The target is a bacterial TNase-like domain-containing protein.

Target sequence: MSFKVTEVIDGDTFKVTPNWEWKGQSGDTVRPNGYDTPEKGDRGYDQATTKLRNLILGKEIELKNAITFTYGRLLCDVYINGKNLKDYFPEYQ

Starting binder sequence: QPAMTINQISEVEKASDGTTTRIFRMTFRNLSPEEAKNTIEEAKTATPDDLDFKVDPDAKLTSTTTIELSEDGKTLYTRHTYIIQ

Computed backbone of the complex, before any changes:
Amino acid sequence: MSFKVTEVIDGDTFKVTPNWEWKGQSGDTVRPNGYDTPEKGDRGYDQATTKLRNLILGKEIELKNAITFTYGRLLCDVYINGKNLKDYFPEYQ
Amino acid sequence: QPAMTINQISEVEKASDGTTTRIFRMTFRNLSPEEAKNTIEEAKTATPDDLDFKVDPDAKLTSTTTIELSEDGKTLYTRHTYIIQ
Repeated sequence: MSFKVTEVIDGDTFKVTPNWEWKGQSGDTVRPNGYDTPEKGDRGYDQATTKLRNLILGKEIELKNAITFTYGRLLCDVYINGKNLKDYFPEYQ
Repeated sequence: QPAMTINQISEVEKASDGTTTRIFRMTFRNLSPEEAKNTIEEAKTATPDDLDFKVDPDAKLTSTTTIELSEDGKTLYTRHTYIIQ
């Protein structure tokens, strides 16, 4: 199912519409599996956040292989244009 | 039942002595009673991993969590404060 990215929170957290549904849970927040970006206040945070925003904001994406739902966020693989989002962030794998 | 939504605001302050204070303010909306119960338990036991940030294992970590549920039980406000030295 395709989702539209409505907001980028930081380099590895974003929101979608419609809400995802997984194992009786639903929500709007996604944490892509496979990479970790710098935290706010650390070197590279702004670059990683801007990079993700430029890549996916307002774009259609696919959510696959959901792993877990924790504290309002779905951890799953994310695909844009057929490529796993983690592969755009090799510097943060 | 409308789906749960989350808004997260993070703040950071780095002191000259190397101490870092991180504050995560989260608002969960449209919670069912079961979702509220589960989210409160997650908030009480949340670790830096659950908030998607790493702490140096040699650092001293002090944490404080506040949790406030709205009167109608459908909105949860959490605040996590971490002092990392």

All structures and binding effects described here are predicted by computation, and none has been measured.

The first round changes R to Q at binder position 22, on the second strand, where arginine forms a salt bridge with the target's D42 and a hydrogen bond to its K40 backbone. Predicted binding is weaker than for the starting design, which remains the baseline. The variant cannot be placed reliably on the target, probably because the shorter, neutral glutamine cannot replace the charge pair.

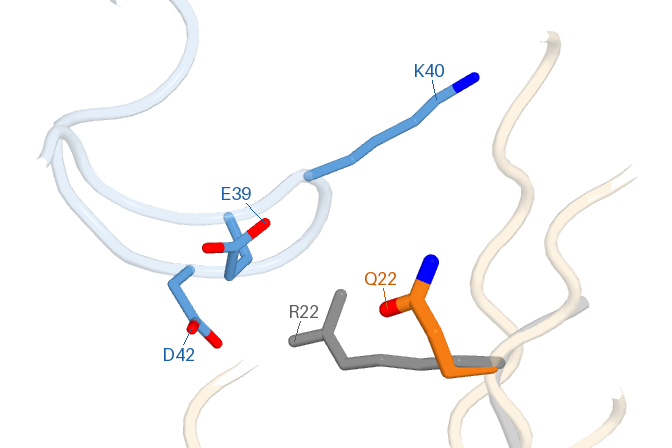
R to Q at position 22 near target E39, K40 and D42, with the old side chain gray, the new one orange and target residues blue. Dashes in these pictures mark polar contacts in a single prediction; a bond that most other predictions lack is treated as absent in the text.

Round 2 changes F to K at position 53, a loop residue resting against the target's E39. The variant underperforms in silico, and its binding mode is uncertain. Although lysine could pair with glutamate, the broad aromatic surface may matter more.

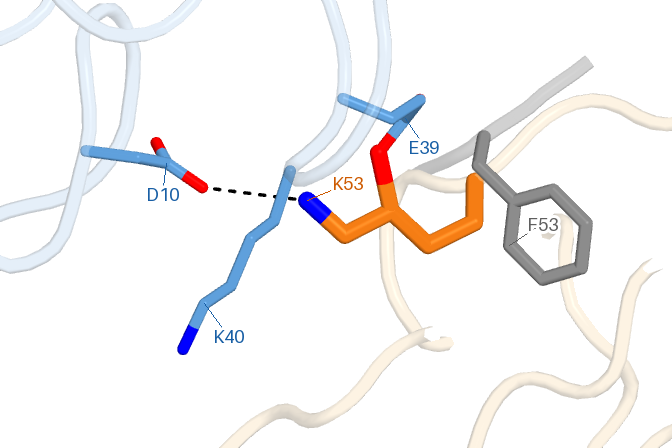
F to K at position 53, near target D10, E39 and K40.

Round 3 combines D to E at position 52 with F to I at position 53. The aspartate forms a salt bridge with target R31, close to the acidic D12 and D36, while the phenylalanine meets E39. The predicted effect is negative. No dependable arrangement emerges, and neither edit can be blamed individually.

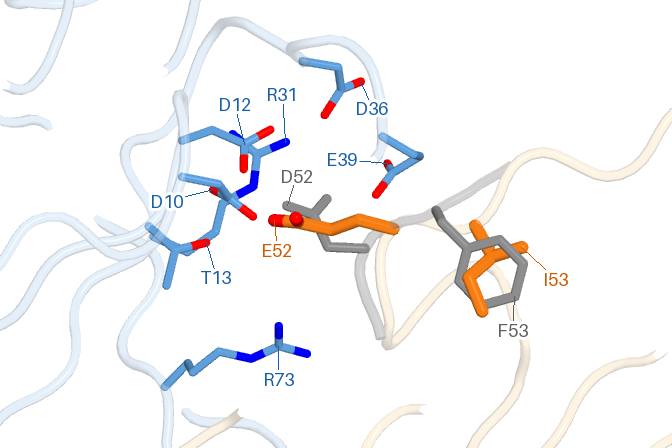
D to E at position 52 and F to I at position 53, near target R31, D36 and E39.

In round 4, the edit is L to V at position 51, where the loop touches the target's Y71. This variant is predicted to bind more weakly, with no well-defined placement. Valine may be too short to reach the ring as leucine does.

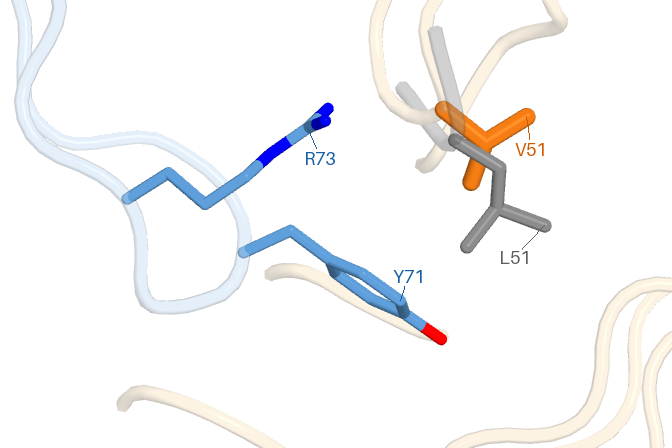
L to V at position 51, beside target Y71 and R73.

Round 5 pairs M to I at position 26, a second-strand contact with target Y71, with F to I at position 53, next to target E39. The pair underperforms in silico and leaves the complex unresolved. Every variant lacking F53 has fallen short, though the edit at 26 could also contribute.

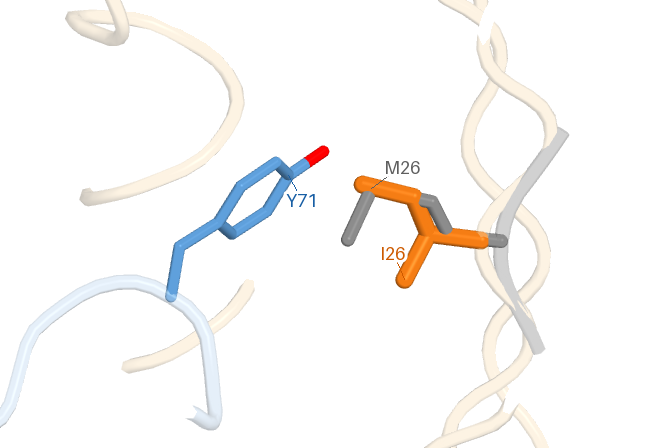
M to I at position 26, beside target Y71.

Round 6 changes A to P at position 46, a loop residue that only grazes the target's Y71. Predicted binding is weaker, and the binder's placement is unclear. Proline may distort the backbone leading toward the binder's contacts at positions 50 to 53.

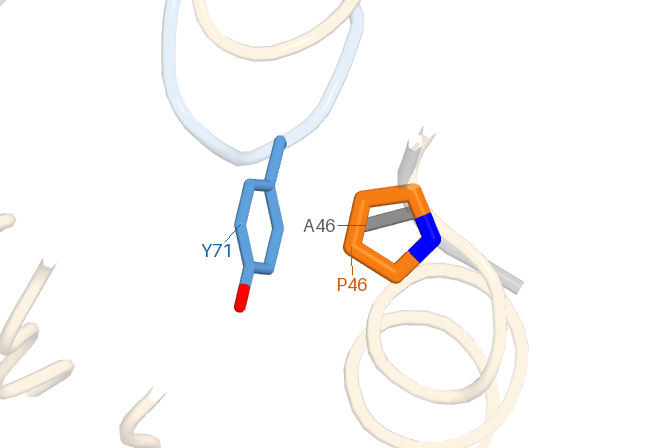
A to P at position 46, near target Y71.

Round 7 replaces the same alanine at the edge of target Y71, with A to L at position 46. The predicted effect is negative, again without a trustworthy complex. Since both replacements are larger than alanine, limited space is a plausible shared cause.

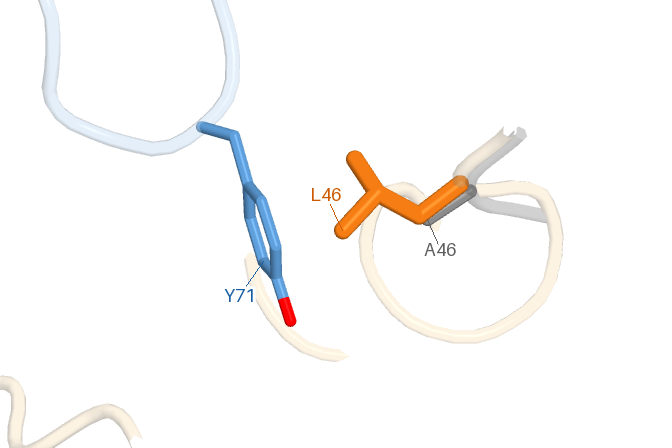
A to L at position 46, near target Y71.

Round 8 changes E to M at position 35, in the helix, where glutamate makes only glancing contact with the target's Q25. The variant outperforms the baseline in silico and replaces it. Methionine lies against Q25, and the binder's M4 gains a backbone hydrogen bond to target N19. An uncharged, flexible side chain seems to settle more readily against this neutral residue.

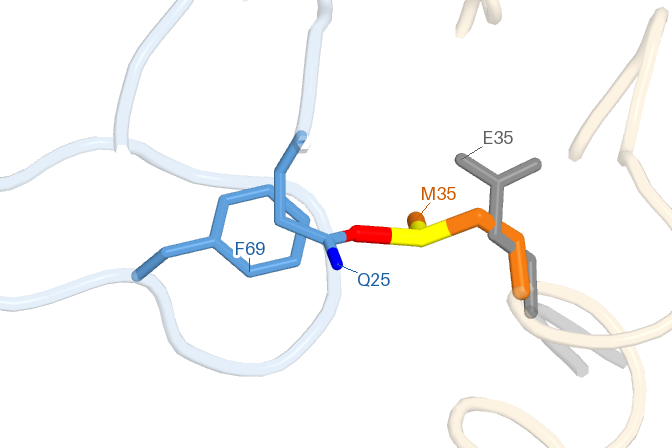
E to M at position 35, near target Q25 and F69.

Round 9 changes D to P at position 52, the salt-bridge partner of target R31. The variant is predicted to bind much more weakly and has no reliable placement. Proline removes the charge and constrains the loop, and either could be costly.

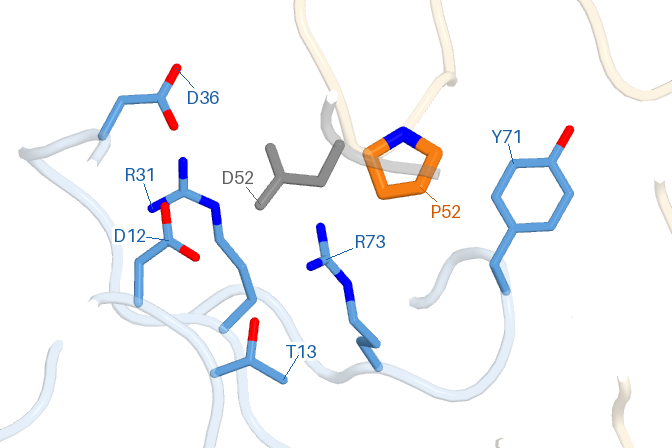
D to P at position 52, near target D12, R31, D36 and R73.

In round 10, L to N at position 51 replaces the leucine lying against target Y71. Predicted binding is weaker, and the geometry is uncertain. Asparagine, like valine, is shorter than leucine, and its polarity probably suits the ring poorly.

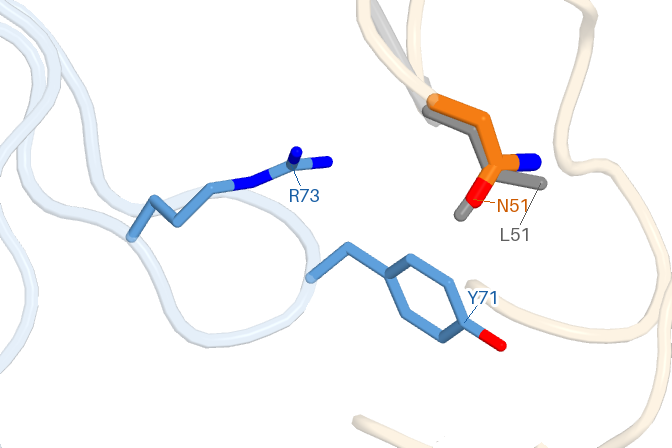
L to N at position 51, beside target Y71 and R73.

Round 11 changes T to V at position 39, a helix residue also touching target Y71. This edit underperforms in silico. Valine keeps the contact, so the interface offers no clear explanation, although the threonine hydroxyl may be useful.

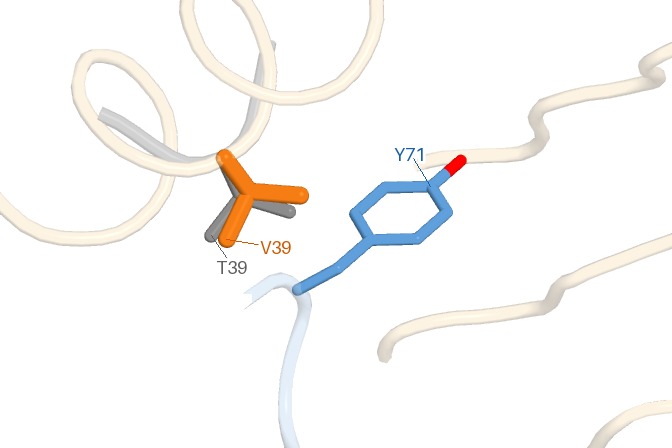
T to V at position 39, beside target Y71.

Round 12 changes I to Y at position 6, on the first strand, where isoleucine touches target G72 and makes a backbone hydrogen bond to K15. The predicted effect is negative. Tyrosine keeps both interactions and also reaches target T29, so added contact alone is apparently insufficient.

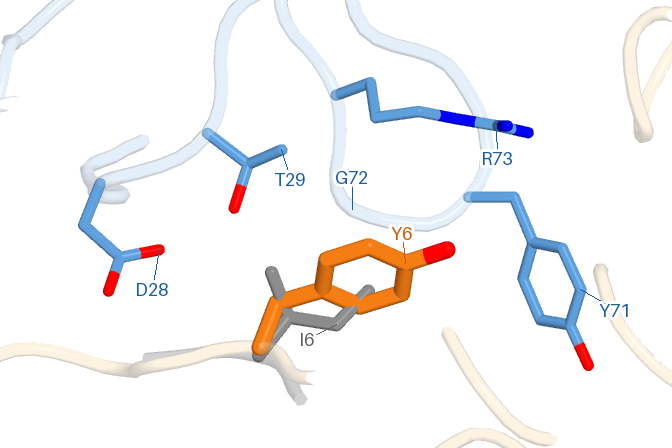
I to Y at position 6, near target T29, Y71 and G72.

Round 13 changes I to R at position 6, the same residue bordering target K15 and G72. Predicted binding is much stronger, and this variant becomes the baseline. Arginine retains the old interactions, touches target T29 and R73, hydrogen-bonds to the Y71 backbone and gains a backbone hydrogen bond with D28. These new hydrogen bonds, which tyrosine lacks, probably outweigh the nearby positive charge of R73.

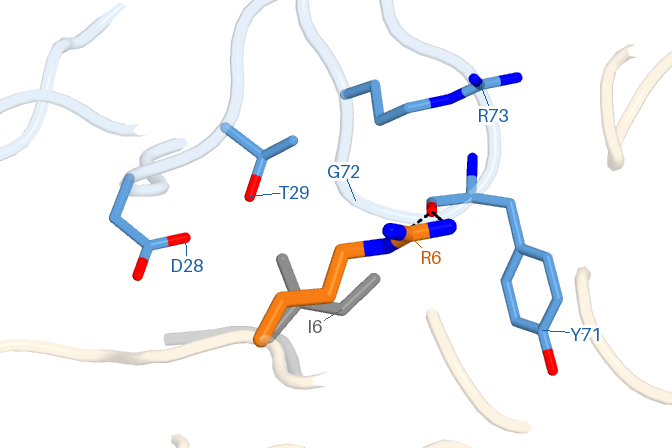
I to R at position 6, near target D28, T29, Y71, G72 and R73.

Round 14 combines A to S at position 3, a loop residue brushing target N19, with L to Y at position 51, against target Y71. The variant underperforms by a wide margin in silico and cannot be positioned with confidence. A third unfavorable replacement suggests that leucine's particular shape matters, but the serine's share is unknown.

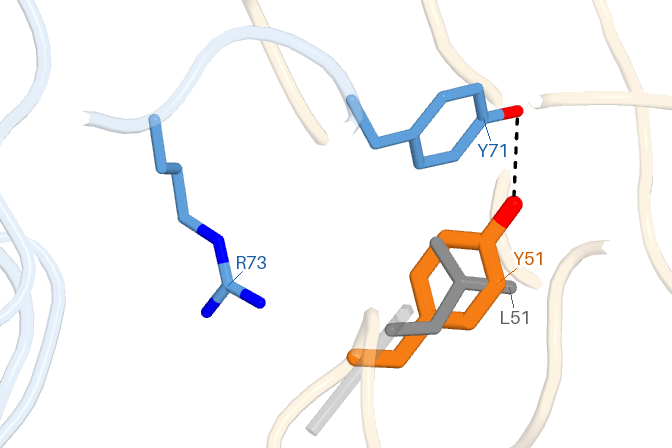
L to Y at position 51, beside target Y71 and R73.

Round 15 changes Q to K at position 8, a first-strand residue with no consistent target contact. The predicted effect is strongly negative. Lysine forms a salt bridge with target E39, and a few other contacts appear, but the binder's M4, R6 and D50 lose backbone hydrogen bonds to target N19, D28 and R73, respectively. The new charge pair may pull the binder out of alignment.

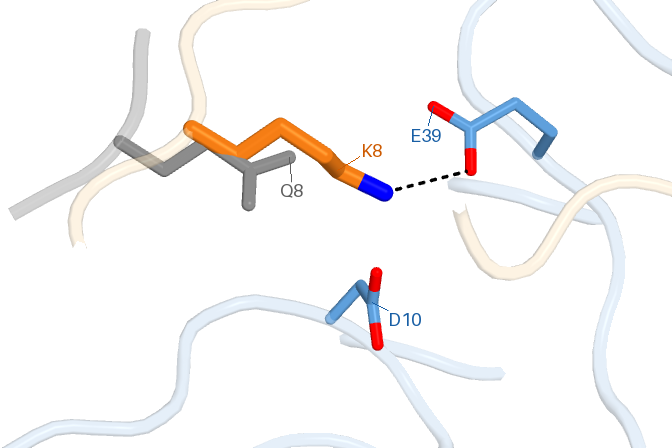
Q to K at position 8, near target D10 and E39.

In round 16, T to K at position 5 alters a first-strand residue that just reaches target D28. The variant is predicted to bind more weakly. Lysine hydrogen-bonds to target N19 and lies against D28, while the binder's A3 gains contacts. However, the binder's M4 and R6 lose their backbone bonds to N19 and D28, which seems a poor exchange.

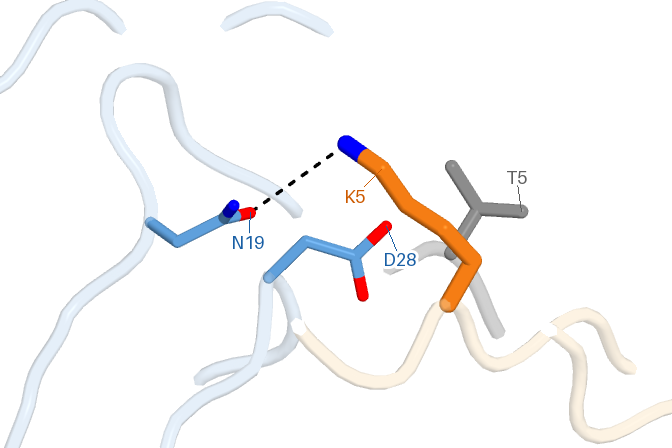
T to K at position 5, near target N19 and D28.

Round 17 makes two helix edits: M to K at position 35, against target Q25, and A to Q at position 43, against target Y71. Predicted binding is far weaker, and no convincing complex forms. Restoring a charge at 35 or crowding Y71 could be responsible, and the effects cannot be separated.

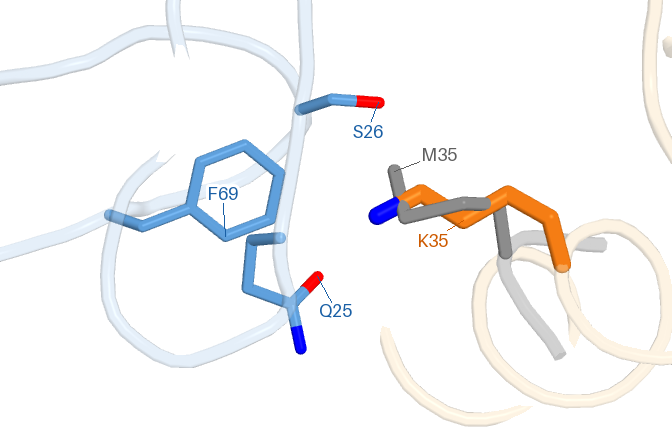
M to K at position 35, near target Q25, S26 and F69.

Round 18 combines M to Y at position 26, which touches target Y71, with M to Q at position 35, which touches target Q25. The pair outperforms the baseline in silico, and both edits are carried forward. Tyrosine maintains the Y71 contact, glutamine hydrogen-bonds to target S26, and the binder's Q8 now meets target I9. Target R73 loses its contact with binder R6 and a salt bridge with binder D52. Aromatic contact and the new hydrogen bond are both plausible benefits, but neither edit is tested alone.

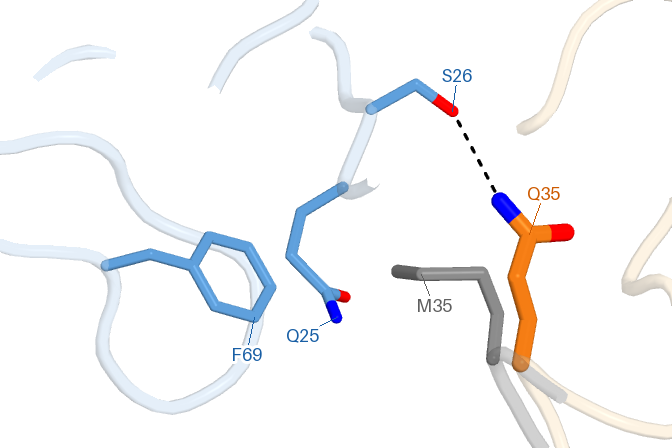
M to Q at position 35, near target Q25, S26 and F69.

Round 19 changes A to I at position 43, where the helix lies against target Y71. The variant is predicted to bind much more weakly. Isoleucine still touches the ring, and binder positions 3 to 5 gain contacts, but M4 and R6 lose their backbone bonds to target N19 and D28, and R6 leaves T29. Extra bulk probably displaces the binder, which would also fit the glutamine variant.

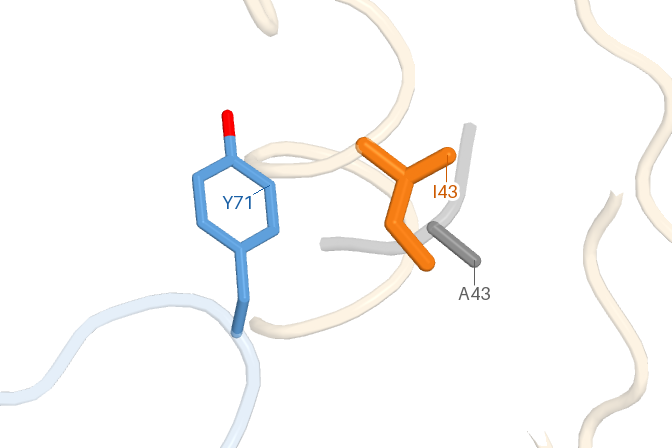
A to I at position 43, beside target Y71.

The best design is the baseline from round 18, which carries R6, Y26 and Q35. It has a confidently modelled interface and is predicted to bind much more tightly than the starting design.

Final binder sequence: QPAMTRNQISEVEKASDGTTTRIFRYTFRNLSPEQAKNTIEEAKTATPDDLDFKVDPDAKLTSTTTIELSEDGKTLYTRHTYIIQ

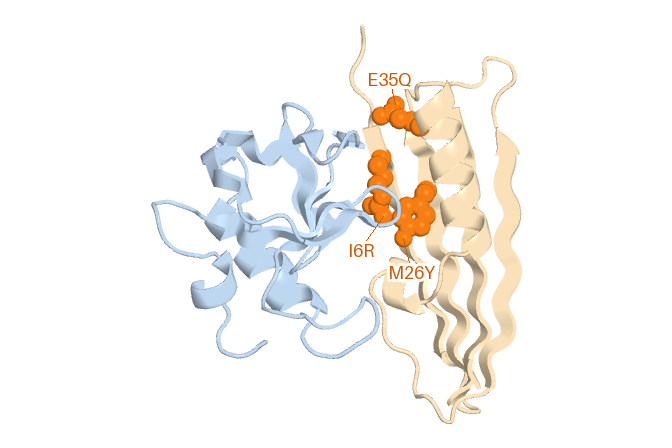
The whole final complex, with the target pale blue, the binder pale orange and side chains that differ from the start as orange spheres.

Against this target, the predictions favor a close-fitting pocket around Y71. The binder lines it with Y26, F28, T39, E42, A43 and L51, while T78 and H80 supply hydrogen bonds. Small residues are preferred at binder positions 43 and 46, threonine at 39 and leucine at 51. Arginine at 6 is the clearest gain, hydrogen-bonding to the Y71 backbone while helping to hold the first strand against the target. An uncharged side chain at 35 suits target Q25 and S26.

Elsewhere, the predictions favor keeping the binder's R22, alongside K14, paired with target D42, its D52 paired with target R31, and its aromatic F53 against target E39. They argue against proline at 46 or 52, extra bulk at 43, and lysine at 5 or 8, where new side-chain contacts come at the expense of backbone hydrogen bonds.